# Substitutions in a minibinder against a gammaproteobacterial acyltransferase

The target was an acyltransferase from Gammaproteobacteria.

Target sequence: MSFLILKLYRFKYFLQKISGTVVYGKNVSLHYFGNFLVFKNKNLNAKIVLGDDVYVGKFFDLHTSSKITLSDGVVLSDYVYMSTVAHGISPRDGFIMKQDWYDRGEIYIGENSFIGHGAKVFGNVTLGEWCIVGAGSIVTKSFPSFSMIAGNPARLIKKYNNETNCWESVSDIE

Starting binder sequence: GPKSFAELLKDPEFRRELKKFKDAVKELIDDAASGKESRRDFLVDLAAVVEAAIPLYMLYEASQQ

All structures and outcomes described here were computed from predicted models of the binding interface, and none was measured.

## Variant 1: Glu51 to His

Glu51, on the binder's third helix, lay against the target's Lys12 and formed a salt bridge with it. Changing it to His was expected to hurt badly. The binder could no longer be placed reliably on the target. Histidine is mostly neutral, and this particular sequence may have had too little support elsewhere to spare the charge pair.

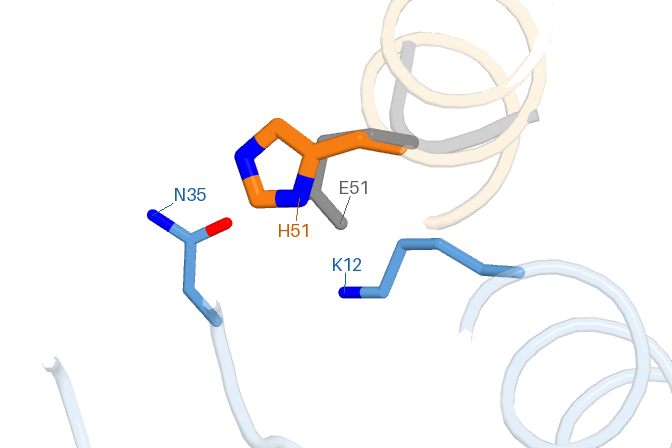
Glu51 (gray) to His (orange), overlaid on the parent's pose, with target Lys12 and Asn35 in blue. Only one of the repeated predictions is pictured each time, with dashes for its possible hydrogen bonds; the description keeps to bonds found in a majority of the models.

## Variant 2: Leu46 to Met

Binder Leu46, also on helix 3, rested against the target's Leu15. Met in its place was expected to hurt, so the starting design remained the parent sequence. The variant's position on the target was uncertain. Both residues are hydrophobic, but flexible methionine may have fitted Leu15 less snugly than branched leucine.

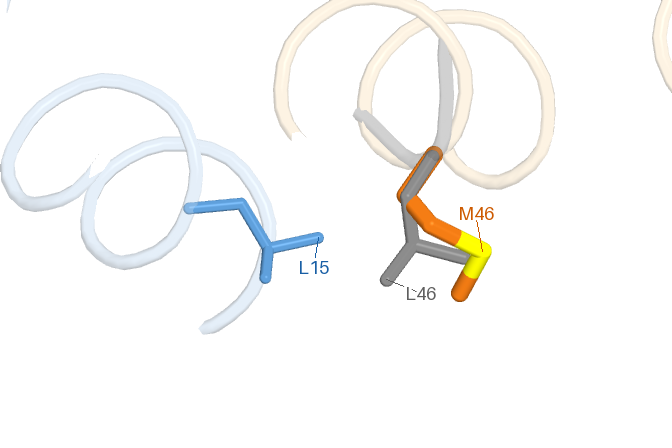
Leu46 to Met, overlaid on the parent's pose beside target Leu15.

## Variant 3: Tyr57 to Val

Toward the end of helix 3, binder Tyr57 touched the target's Leu4 and Ile5. Replacing it with Val was expected to help greatly, and this variant became the parent sequence. Val57 kept those partners and also reached target Leu8, although binder Ala47 lost contact with target Gln16. A compact nonpolar side chain probably nested against this aliphatic stretch of target helix better than a bulky ring.

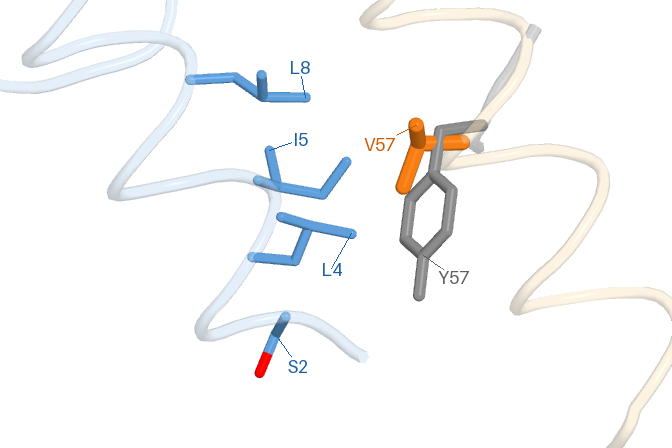
Tyr57 to Val, with target Ser2, Leu4, Ile5 and Leu8.

## Variant 4: Arg39 to Asp

Early in helix 3, binder Arg39 made a hydrogen bond to the backbone of target Ile18. Asp here was expected to hurt severely and was not kept. The prediction gave no dependable arrangement of the complex. Arginine can donate a hydrogen bond to a backbone carbonyl, a role that short, negatively charged aspartate probably could not fill.

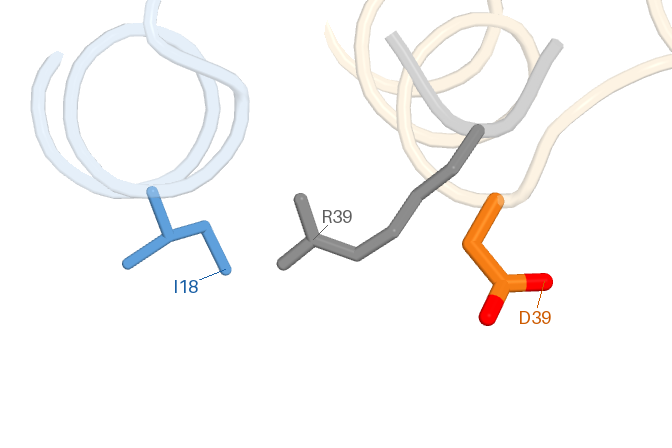
Arg39 to Asp, with target Ile18.

## Variant 5: Arg40 to Gln

In the parent sequence, binder Arg40 on helix 3 leaned on target Thr21 and hydrogen-bonded to the backbone of target Ala46. The substitution to Gln was expected to hurt a great deal, and Arg stayed. No trustworthy placement emerged. Glutamine can also donate hydrogen bonds, but it may have lacked the reach or charge that suited this target loop.

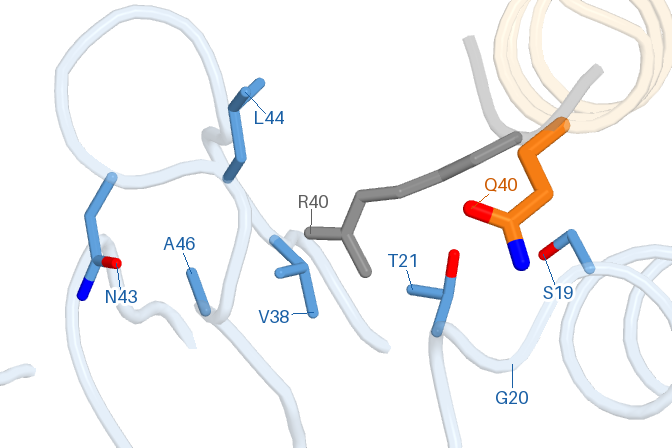
Arg40 to Gln, with target residues including Thr21, Leu44 and Ala46.

## Variant 6: Leu43 to Arg and Glu51 to His

On binder helix 3, Leu43 sat against target Ile18 and Ser19, while Glu51 paired with target Lys12. Together, Arg43 and His51 were expected to hurt badly, and neither was retained. How the chains met became unclear. Arginine may have brought a charge into a snug spot suited to leucine, but His51 had already hurt alone in the starting design, so the blame could not be divided.

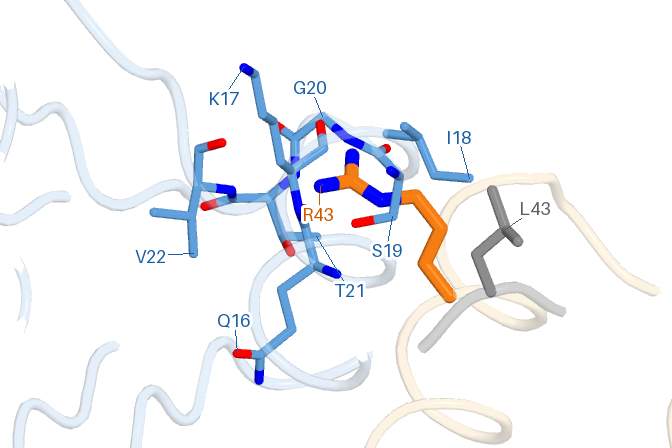
Leu43 to Arg, overlaid on the parent's pose, with target Gln16 through Val22.

## Variant 7: Lys22 to Leu and Glu51 to Asp

Binder Lys22, on helix 2, had no consistent contact with the target, whereas Glu51 held its salt bridge to target Lys12. The combination of Leu22 and Asp51 was expected to make little difference, and the parent sequence stood. Leu22 also stayed out of the interface, and Asp51 preserved both the packing and the salt bridge. The flexible lysine could presumably accommodate a shorter acidic partner.

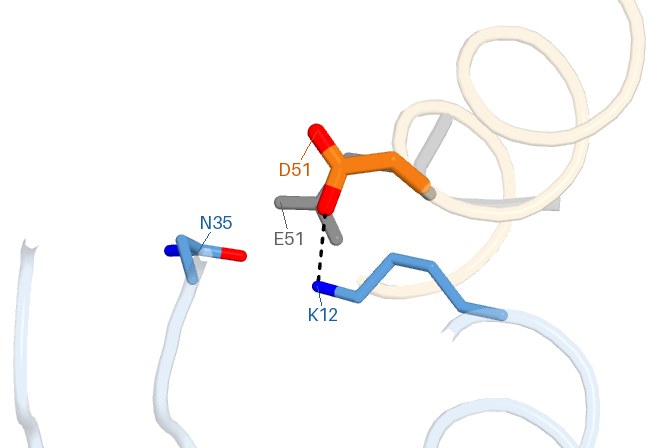
Glu51 to Asp, with target Lys12 and Asn35.

## Variant 8: Arg39 to Val and Asp41 to Ser

Binder Arg39 bonded to the backbone of target Ile18, and nearby binder Asp41 touched target Lys40 and hydrogen-bonded to target Asn41. Substituting Val and Ser, respectively, was expected to hurt greatly, so the pair was dropped. Val39 found no regular partner, Ser41 only grazed Lys40, and binder Arg40 lost contact with target Thr21. The shorter side chains may have loosened this whole end of helix 3, though their separate effects were unresolved.

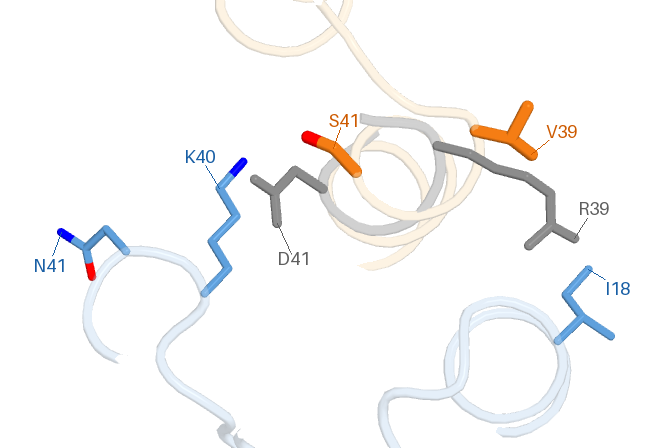
Arg39 to Val and Asp41 to Ser, with target Ile18, Lys40 and Asn41.

## Variant 9: Arg40 to Lys and Val57 to Ile

These positions lay toward opposite ends of binder helix 3, with Arg40 meeting target Thr21 and the Ala46 backbone, and Val57 meeting target Leu4, Ile5 and Leu8. Lys40 with Ile57 was expected to hurt severely and was set aside. The model was too uncertain to show new contacts. Lysine keeps the charge but lacks arginine's broad hydrogen-bonding group, while isoleucine adds bulk, and either difference could have mattered.

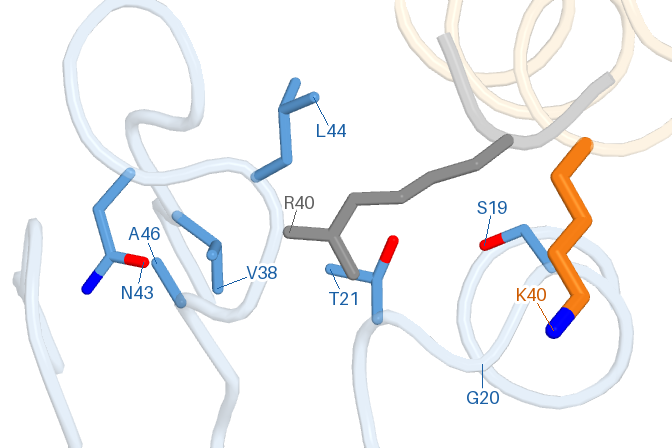
Arg40 to Lys, with target residues including Thr21, Leu44 and Ala46.

## Variant 10: Ala47 to Leu

Binder Ala47 faced target Leu15 from the middle of helix 3. Enlarging it to Leu was expected to hurt badly, and Ala remained. The binder had no well-defined position afterward. Alanine lets helices approach closely, so a larger side chain may have wedged them apart despite being hydrophobic.

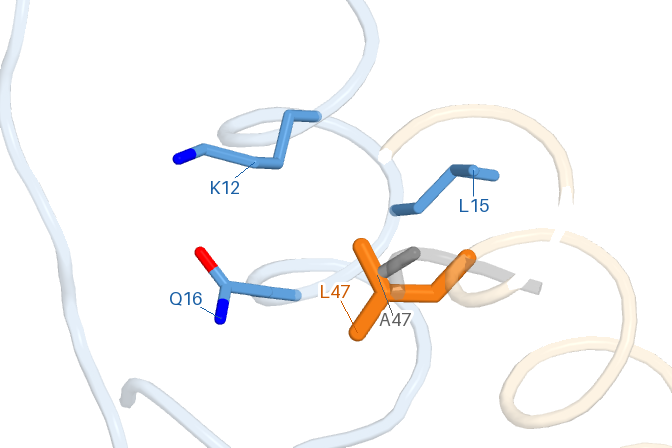
Ala47 to Leu, with target Lys12, Leu15 and Gln16.

## Variant 11: Glu51 to His and Ala53 to Leu

Binder Glu51 formed the salt bridge to target Lys12, while Ala53, on the same helix, made no lasting target contact. His51 and Leu53 together were expected to help, and both joined Val57 in the parent sequence. His51 hydrogen-bonded to Lys12 and lay against both it and target Asn35. Leu53 reached target Leu8, and binder Ala47 regained its contact with target Gln16.

Better hydrophobic packing around Leu8 may have made the salt bridge dispensable, which would explain why His51 fared differently here than in variant 1. Leu53 was never tried alone, however, so the credit belonged to the pair.

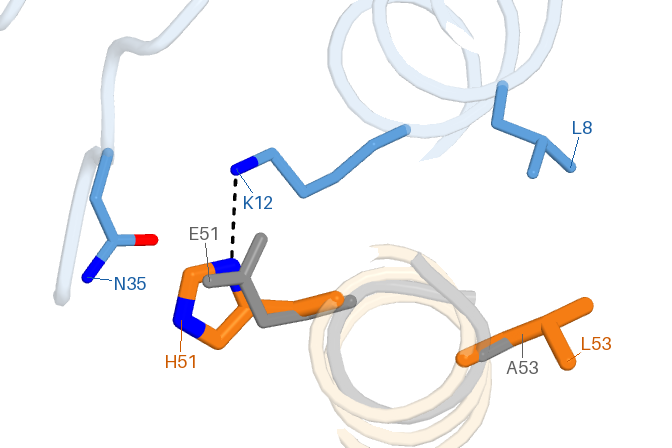
Glu51 to His and Ala53 to Leu, with target Leu8, Lys12 and Asn35.

## Variant 12: Glu27 to Leu and Arg40 to Met

From helix 2, binder Glu27 made a salt bridge with target Lys40. Binder Arg40 touched target Thr21 and now bonded to the backbones of target Leu44 and Ala46. Introducing Leu27 and Met40 was expected to hurt greatly, and neither was carried forward.

Leu27 had no stable target partner, and Met40 settled against target Ser19. Binder Asp31 lost its salt bridge to Lys40, Asp41 its packing there, and Arg39 its bond to target Ile18. These wider losses suggested that the polar contacts supported one another.

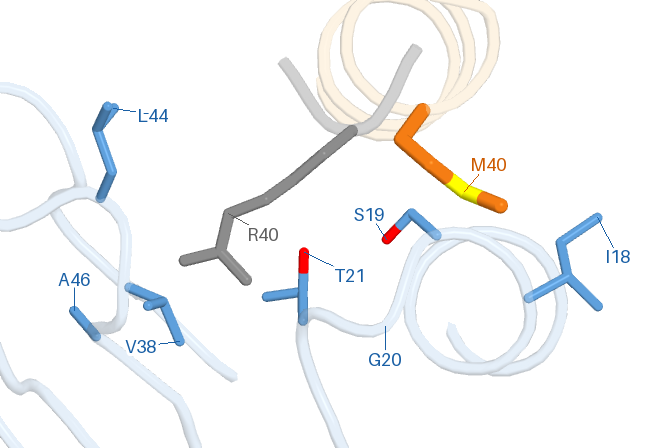
Arg40 to Met, with target residues including Ser19, Thr21, Leu44 and Ala46.

## Variant 13: Arg39 to Glu

Binder Arg39 still made its hydrogen bond to the backbone of target Ile18. Reversing its charge with Glu was expected to hurt severely, leaving the parent sequence unchanged. The complex could not be modelled with assurance. Like Asp and Val before it, charged Glu has no side-chain hydrogen-bond donor, a plausible common cause.

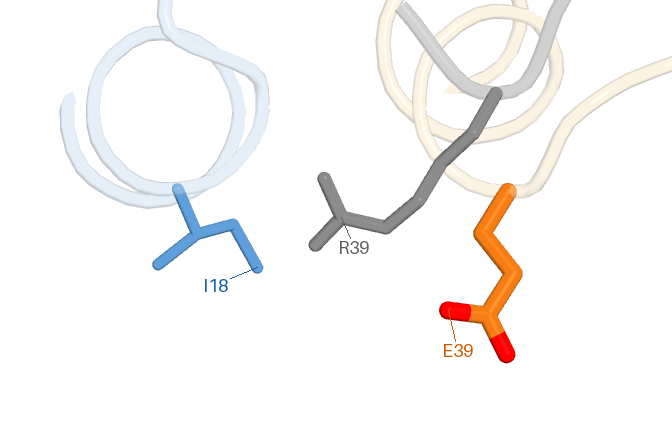
Arg39 to Glu, with target Ile18.

## Variant 14: Leu43 to Phe and Met58 to Trp

Along binder helix 3, Leu43 contacted target Ile18 and Ser19, and Met58 nestled among target Met1, Ile5 and Phe33. Phe43 with Trp58 was expected to hurt a great deal and was discarded. No reliable docking was predicted. Rigid aromatic rings may have been too large for one or both sites.

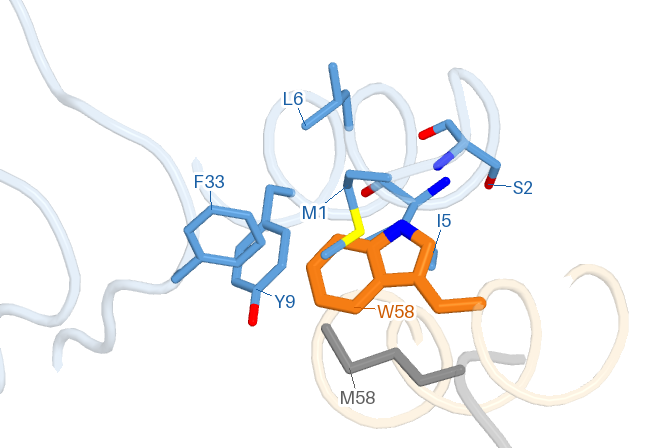
Met58 to Trp, overlaid on the parent's pose, with target residues including Met1, Ile5 and Phe33.

## Variant 15: His51 to Thr and Glu61 to Gln

Binder His51 engaged target Lys12 and Asn35, while Glu61, late in helix 3, hydrogen-bonded to target Ser2 and touched Ile5. Changing them to Thr and Gln was expected to hurt, so the parent sequence was kept. Thr51 only brushed Lys12, and Gln61 retained the Ser2 bond but not the Ile5 contact. Threonine may have been a poor partner for the lysine, though the change at position 61 could also have contributed.

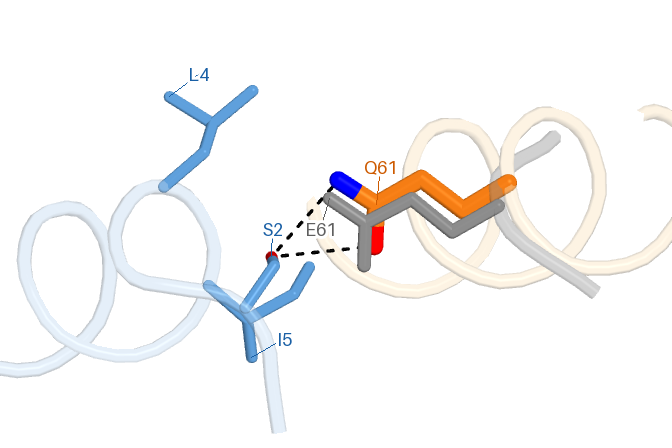
Glu61 to Gln, with target Ser2, Leu4 and Ile5.

## Variant 16: Asp31 to Gln and Ile54 to Tyr

Binder Asp31, on helix 2, formed a salt bridge with target Lys40, and Ile54, on helix 3, pressed against target Leu8 and Tyr9. Gln31 plus Tyr54 was expected to hurt badly and was not adopted. The binder's placement was left in doubt. Losing a charge near Lys40, crowding the target helix with a ring, or both could have been responsible.

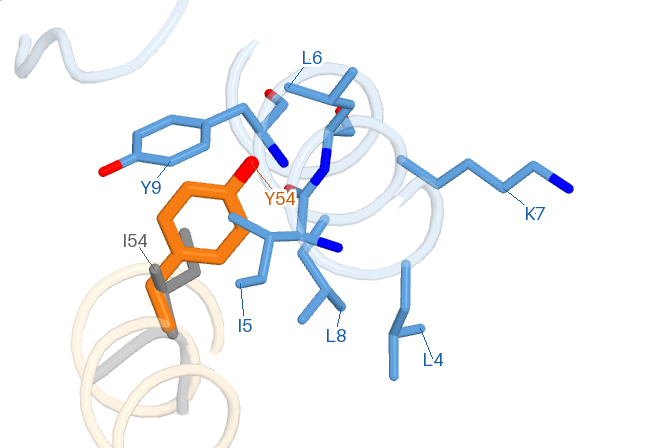
Ile54 to Tyr, overlaid on the parent's pose, with target Leu4 through Tyr9.

## Variant 17: Glu37 to Leu and Glu61 to Asp

Glu37, in a binder loop, made only glancing contact with target Lys40, while binder Glu61 met target Ser2 and Ile5. Leu37 with Asp61 was expected to hurt greatly, and neither was kept. The binder took up a different pose, in which neither new residue consistently touched the target. Aspartate may have been too short to reach Ser2, but the contacts alone did not explain the shift.

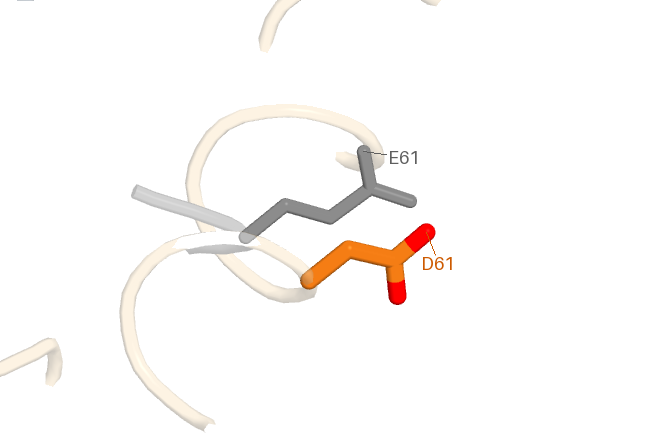
Glu61 to Asp, with the parent binder overlaid on the new pose and no target residue near enough to draw.

## The best design

The best design was variant 11, carrying Glu51 to His, Ala53 to Leu and Tyr57 to Val. Relative to the starting sequence, these substitutions together were expected to help greatly, and the interface was predicted with confidence.

Final binder sequence: GPKSFAELLKDPEFRRELKKFKDAVKELIDDAASGKESRRDFLVDLAAVVHALIPLVMLYEASQQ

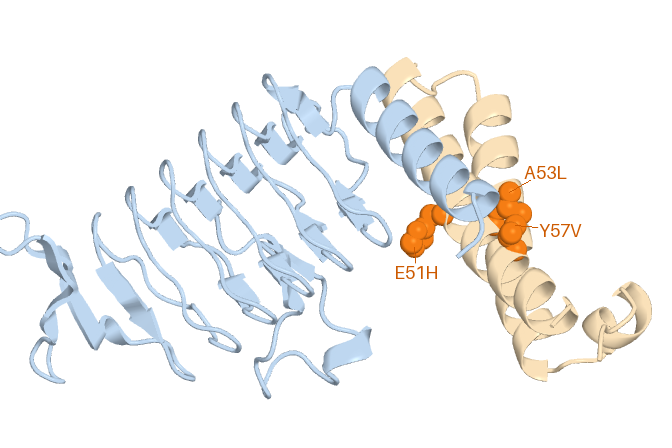
The whole final complex, with the target pale blue, the binder pale orange and the side chains changed from the start as orange spheres.

## What the predictions favored

The predictions favored a closely fitted, nonaromatic hydrophobic face on binder helix 3. Leu53, Ile54 and Val57 gathered around target Leu8, Val50 met target Leu8, Phe11 and Lys12, and Met58 covered target Met1, Ile5 and Phe33. Binder Leu43, Leu46 and a small Ala47 continued that face along target Leu15 to Ser19.

Polar side chains were favored around it. Binder Arg39 and Arg40 hydrogen-bonded to the target backbone, acidic residues at binder positions 27, 31, 41 and 45 surrounded target Lys40, and binder Glu61 reached target Ser2. Position 51 suited a partner for target Lys12, either an acid or, alongside Leu53 and Val57, histidine.

The predictions argued most directly against acids at binder position 39, Gln at 40, Met at 46, Leu at 47 and Tyr at 57. Less certainly, because the substitutions came in pairs, they also favored avoiding aromatic rings at 43, 54 and 58, a charge at 43, a shorter side chain at 61, and removal of the acids around target Lys40.